Designing a minibinder against a bacterial DUF86 domain-containing protein

Target, a bacterial DUF86 domain-containing protein: MKEDLIYVSHILTALADIKEFTVGMTKKDFLKSKMAEHAVVRNIEVIGEASKHLSSRFKEKHKDIPWKDMIKMRNKETHFYFGINYEIVWNVVKRDVPALGKKLKAIAEAGKK

Starting binder: GKEELKKEIQALMSEAFELEYQGIDDEDLEELDRVLDEVARAWKENDADSEEGREIIEEEIEKLARLIRRIKEKLRAKQ

Structure prediction before any mutation:
Amino acid sequence: MKEDLIYVSHILTALADIKEFTVGMTKKDFLKSKMAEHAVVRNIEVIGEASKHLSSRFKEKHKDIPWKDMIKMRNKETHFYFGINYEIVWNVVKRDVPALGKKLKAIAEAGKK
Amino acid sequence: GKEELKKEIQALMSEAFELEYQGIDDEDLEELDRVLDEVARAWKENDADSEEGREIIEEEIEKLARLIRRIKEKLRAKQ
Repeated sequence: MKEDLIYVSHILTALADIKEFTVGMTKKDFLKSKMAEHAVVRNIEVIGEASKHLSSRFKEKHKDIPWKDMIKMRNKETHFYFGINYEIVWNVVKRDVPALGKKLKAIAEAGKK
Repeated sequence: GKEELKKEIQALMSEAFELEYQGIDDEDLEELDRVLDEVARAWKENDADSEEGREIIEEEIEKLARLIRRIKEKLRAKQ
């Protein structure tokens, strides 16, 4: 239980970092910035690894967690083995990161109680 | 060859990721996640330039392609 909240905290930090590294960017800006691309990919990997450590019991207890959104974000990592498509990565930044971040923040706050 | 297989996988994965935004059900999402991982593993663990390795990778590619077709049919039926 405490370990699961630590992994949720790591995921939240990585999500916040992705938002910070891409603030104010258009898609064109992102695709031209190797530093932003690298930073985002690294944080997607952090999220994927942390999400693997979340226990089955924790998942069962916290059905309000957006497990579907976590799966969608995590499975984009499979394409990294074949050459990273940064348009796919940009979709993660714009579509998956905001959705997941909002929902997980509420759970982390509740878990402090 | 290896490069042709890689391009086929890239196209199928891109297609799969777009389907995930189109309201697929939880069971299909979980199966897609598993099959995507199996394709990546087959690629990582096998030599695409060998006949045996290529056959293993192509089998996993075919599984992904069939799953994508099945999901598309379900989404079309829901209109």

Every structure and outcome below is a computed prediction, with no measured affinity behind it.

1. A40P was predicted to destabilize the complex severely. In the starting design, the first incumbent, A40 lay in binder helix 2 against the target's Y81 and F82. The proline candidate had no reliable binding pose, so its contacts could not be read. Proline lacks the backbone NH that a helix needs for hydrogen bonding, and it probably distorted this stretch.

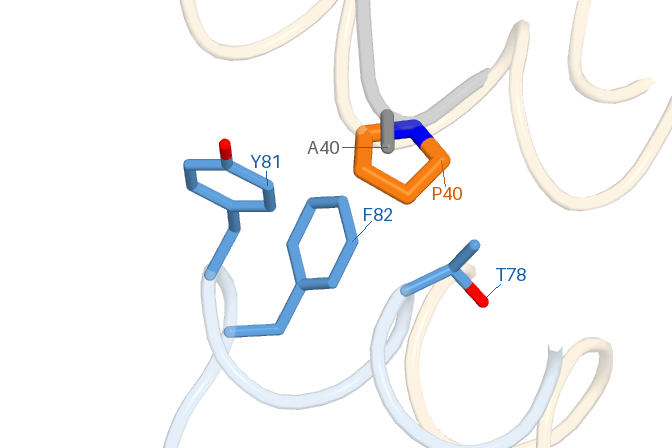
A40P laid onto the incumbent's pose near target T78, Y81 and F82, with the old side chain gray, the new one orange and target residues blue. Dashes in these pictures mark polar contacts in a single prediction; the text counts only contacts that most of the models share.

2. W43I was far inferior by the score. W43, about a turn further along helix 2, had rested against the target's F82, and the mutant could not be placed on the target with confidence. Isoleucine is also hydrophobic, but it presumably could not replace the reach and broad face of the indole ring.

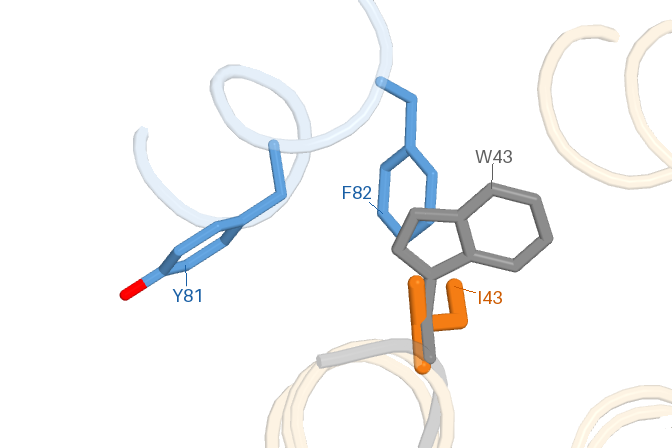
W43I superimposed on the incumbent's pose, with target Y81 and F82.

3. With L29Y, predicted affinity decreased sharply. L29, early in helix 2, had nestled among the target's K68, I71 and K72, where the hydrocarbon stems of lysines can serve as nonpolar surface. The tyrosine candidate gave no trustworthy pose. Its long, rigid ring may have been too bulky for that space.

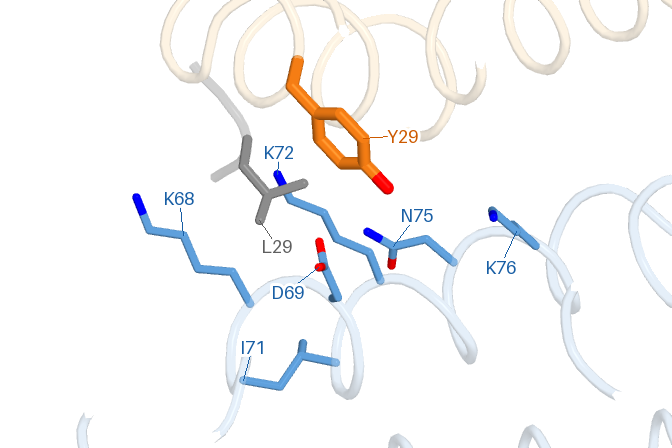
L29Y with target K68, D69, I71, K72, N75 and K76.

4. L29I was expected to hurt greatly. Leucine's contacts with target K68, I71 and K72 gave way to an uncertain binding mode. Isoleucine matches leucine in size and hydrophobicity but branches closer to the backbone and favors helices less, which suggested that shape mattered here as well as bulk.

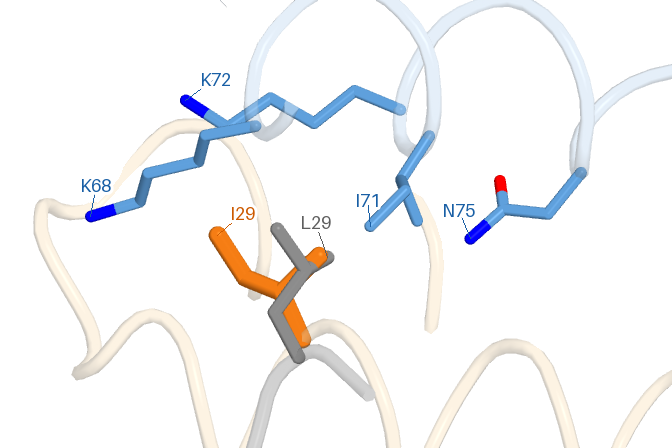
L29I overlaid on the incumbent's pose beside target K68, I71, K72 and N75.

5. L29N was predicted to destabilize the complex strongly, and again no dependable pose emerged. Asparagine branches at the same carbon as leucine, but offered a polar amide to the target's I71 and the neighboring lysine stems. Together, the substitutions at binder position 29 implied a need for both leucine's shape and its nonpolar character.

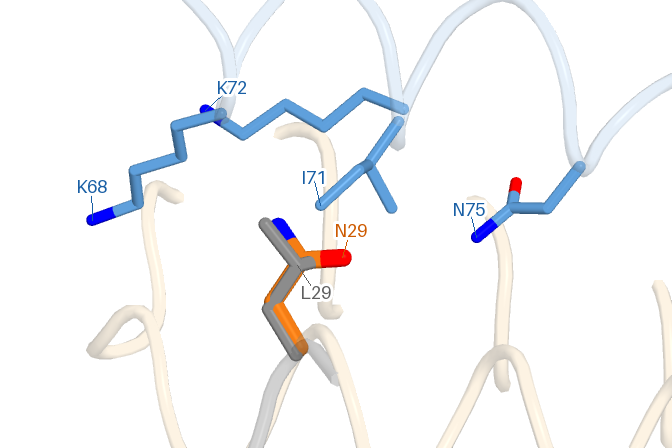
L29N placed on the incumbent's pose among target K68, I71, K72 and N75.

6. For Y21E, predicted affinity fell steeply. Y21, in binder helix 1, had lain against the target's K76, R95 and D96 and formed a hydrogen bond to D96. The glutamate candidate's placement was unresolved. A negative charge might seem to suit the nearby lysine and arginine, but the mutation removed the ring and could have repelled D96.

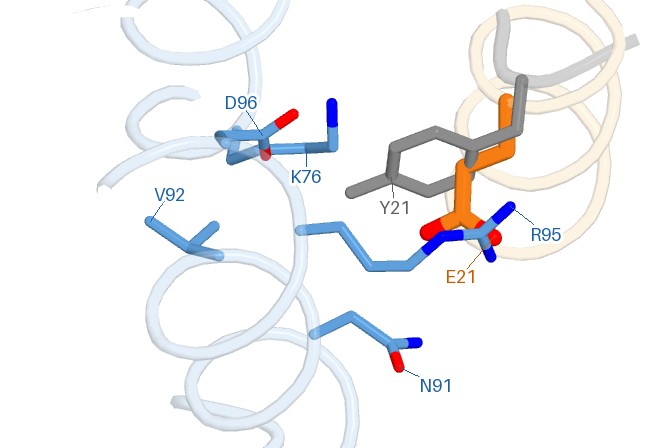
Y21E laid onto the incumbent's pose near target K76, N91, V92, R95 and D96.

7. E20N proved much inferior by the score. From helix 1, E20 had made a salt bridge with the target's K76 and a hydrogen bond to N75, while touching K72 and bonding to it through the backbone. No convincing pose was found with asparagine. Being shorter and neutral, it could not form the salt bridge and probably fell short of the other side-chain partners.

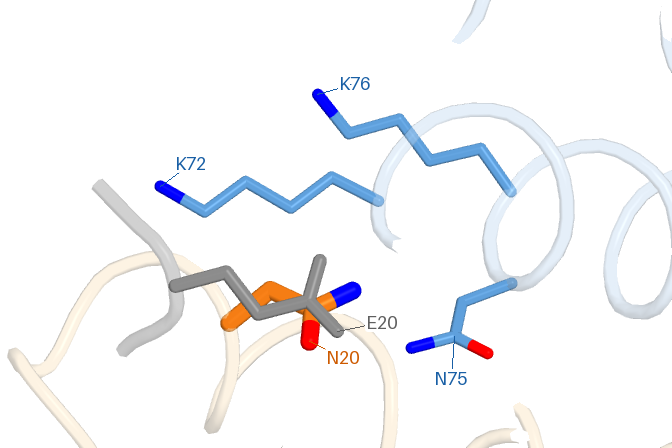
E20N with target K72, N75 and K76.

8. D26S was expected to hurt substantially. D26, near the start of helix 2, had paired with the target's K68 in a salt bridge, and the serine candidate lacked a credible pose. A hydroxyl can accept a hydrogen bond but carries no charge, so the result suggested that the ion pair helped to secure this end of the binder.

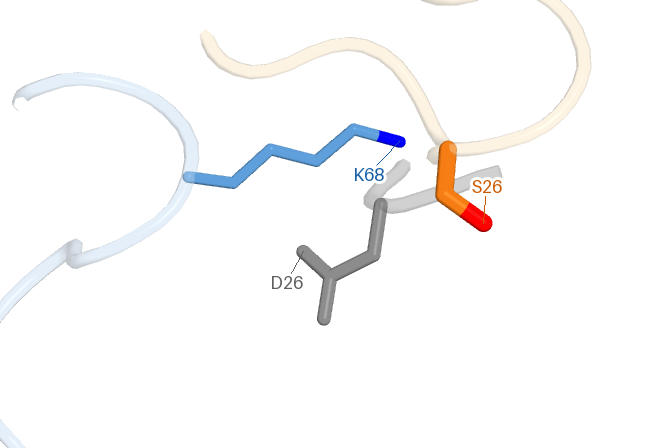
D26S beside target K68.

9. A40V was predicted to stabilize the complex. Valine kept alanine's contacts with the target's Y81 and F82 and also reached T78. Elsewhere, binder Q10 stopped leaning against F82. The added methyl groups plausibly filled spare room beside the aromatic rings without proline's disruption of the backbone. This candidate became the incumbent, and V40 was carried forward.

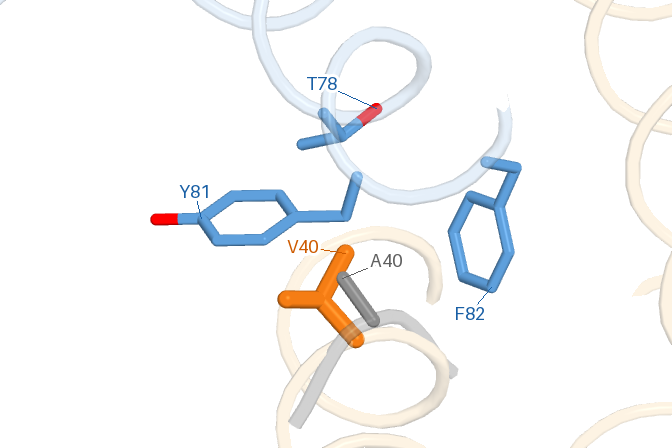
A40V with target T78, Y81 and F82.

10. With Y21Q, predicted affinity dropped far below the incumbent's. Tyrosine had supplied a ring against target K76, R95 and D96 and a hydrogen bond to D96, whereas glutamine left the pose in doubt. Since glutamine is neutral, charge repulsion could not explain both results at position 21. Loss of the ring and its well-placed hydroxyl was the likelier common cause.

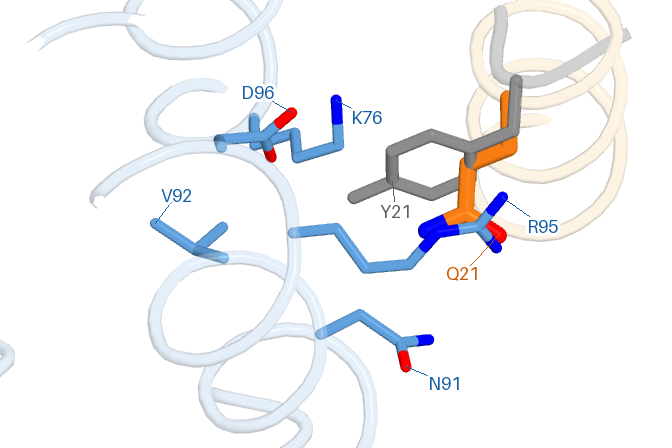
Y21Q superimposed on the incumbent's pose near target K76, N91, V92, R95 and D96.

11. I9W was predicted to destabilize the complex markedly. I9, in helix 1, was among the binder side chains surrounding the target's F82. With tryptophan, the binder could not be positioned reliably. Although an aromatic partner for phenylalanine looks attractive, the large indole may have crowded F82 or the binder's own neighboring residues.

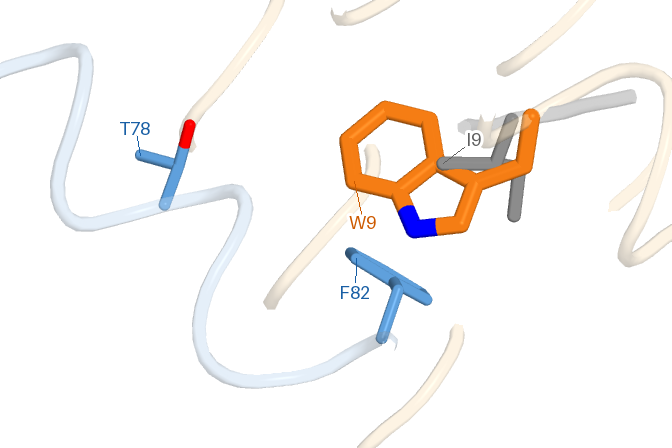
I9W overlaid on the incumbent's pose, with target T78 and F82.

12. K44R came out far inferior by the score. K44, in helix 2, had lain against the target's Y81, and the arginine candidate yielded no dependable pose. Both residues are long and positive, and either can rest on an aromatic ring. The known contacts did not explain so large an effect.

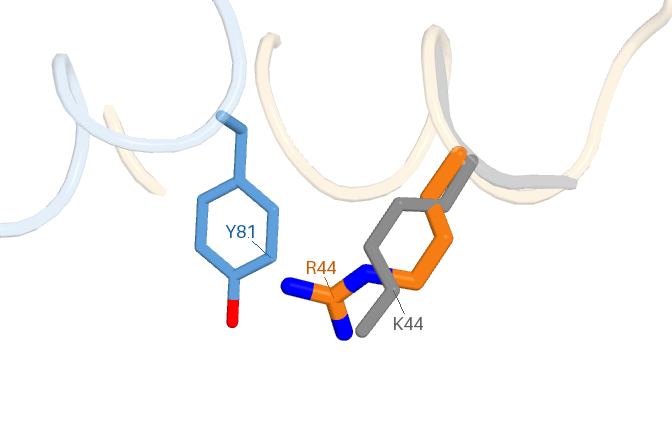
K44R placed on the incumbent's pose beside target Y81.

13. With V39M, predicted affinity increased. V39, in helix 2, had only grazed the target's F82, whereas methionine made full contact with it. The adjacent binder residue, V40, lost its contact with T78. Methionine's longer, flexible side chain probably closed a gap beside the ring, and its greater preference for helices may also have contributed. The candidate carrying both V40 and M39 became the incumbent.

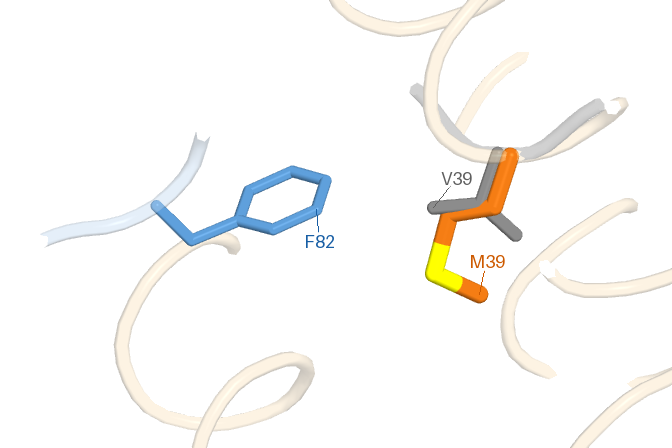
V39M with target F82.

14. V40M was expected to hurt badly. In the incumbent, V40 sat against the target's Y81 and F82, and methionine left no well-defined binding mode. The side chain that suited position 39 was perhaps too long for its neighbor. The results for alanine, proline, valine and methionine pointed to a shallow space at position 40, best filled by a compact nonpolar residue on an intact helix.

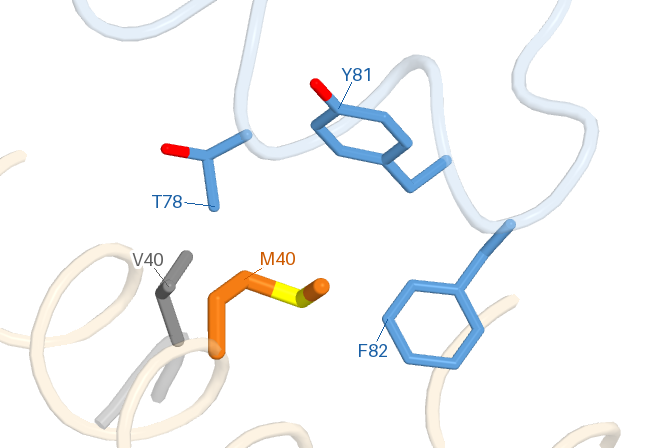
V40M with target T78, Y81 and F82.

15. L36H was predicted to destabilize the complex greatly. L36, in the middle of helix 2, had rested on the target's N75, but the histidine candidate's pose was unreliable. A polar target residue does not necessarily call for a polar partner. The flat, polar imidazole may have fitted poorly where leucine had provided a close nonpolar contact.

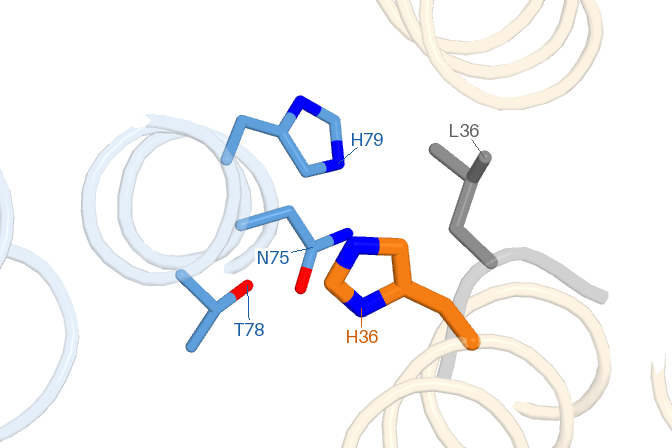
L36H with target N75, T78 and H79.

16. L36I was much inferior by the score. Leucine's contact with target N75 was replaced by a binding mode too uncertain to interpret. Isoleucine preserved hydrophobicity, so polarity alone could not account for both results at position 36. As at position 29, leucine's particular shape and its ease in a helix were the likelier requirements.

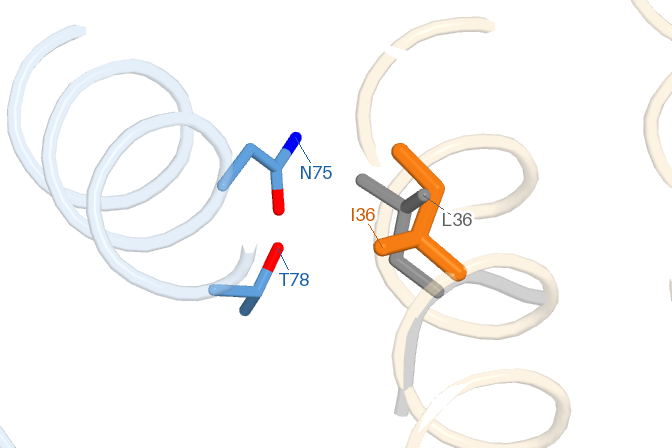
L36I laid onto the incumbent's pose near target N75 and T78.

The best design overall was candidate 13, carrying V39M+A40V. It was far superior to the starting binder by the score, and its interface was predicted with confidence.

Final binder: GKEELKKEIQALMSEAFELEYQGIDDEDLEELDRVLDEMVRAWKENDADSEEGREIIEEEIEKLARLIRRIKEKLRAKQ

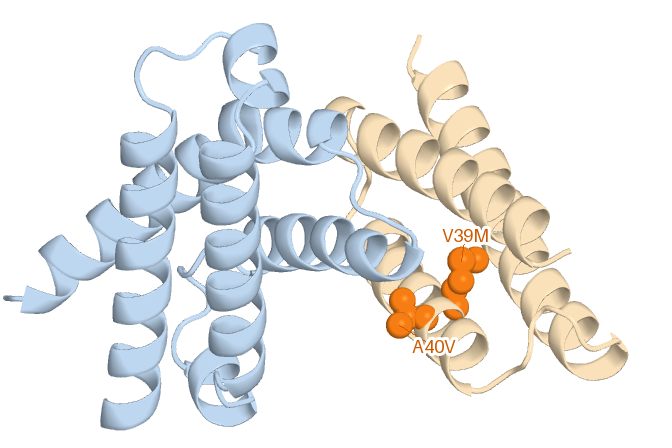
The whole final complex, with the target pale blue, the binder pale orange and the side chains that differ from the start as orange spheres.

The predictions favored, first, a close nonpolar enclosure of the target's F82 and neighboring Y81. In the final model, binder K6, I9, M13, M39, V40 and W43 surrounded F82, Q10 hydrogen-bonded to its backbone, and V40 and K44 met Y81. Both predicted gains came from modestly larger side chains here: flexible methionine at 39 and compact valine at 40. Isoleucine was preferred to tryptophan at 9, tryptophan to isoleucine at 43, and lysine to arginine at 44.

Along the rest of the interface, the predictions favored leucine at binder position 29, against target K68, I71 and K72, and at 36, against N75. They favored tyrosine at 21, with its ring by K76 and R95 and a hydrogen bond to D96, and acidic residues at 20 and 26, paired with K76 and K68. Binder F17 lay against target N75, K76, H79 and I88, while D33 and D37 formed salt bridges with R74, but these positions were never varied.

The changes to avoid, on these predictions, were proline or a long side chain at 40, short neutral replacements for the acids at 20 and 26, and removal of the aromatic rings at 21 and 43. Even swaps that looked conservative, such as leucine to isoleucine, were strongly disfavored, so matching each side chain's shape to its space appeared to matter as much as its chemical class.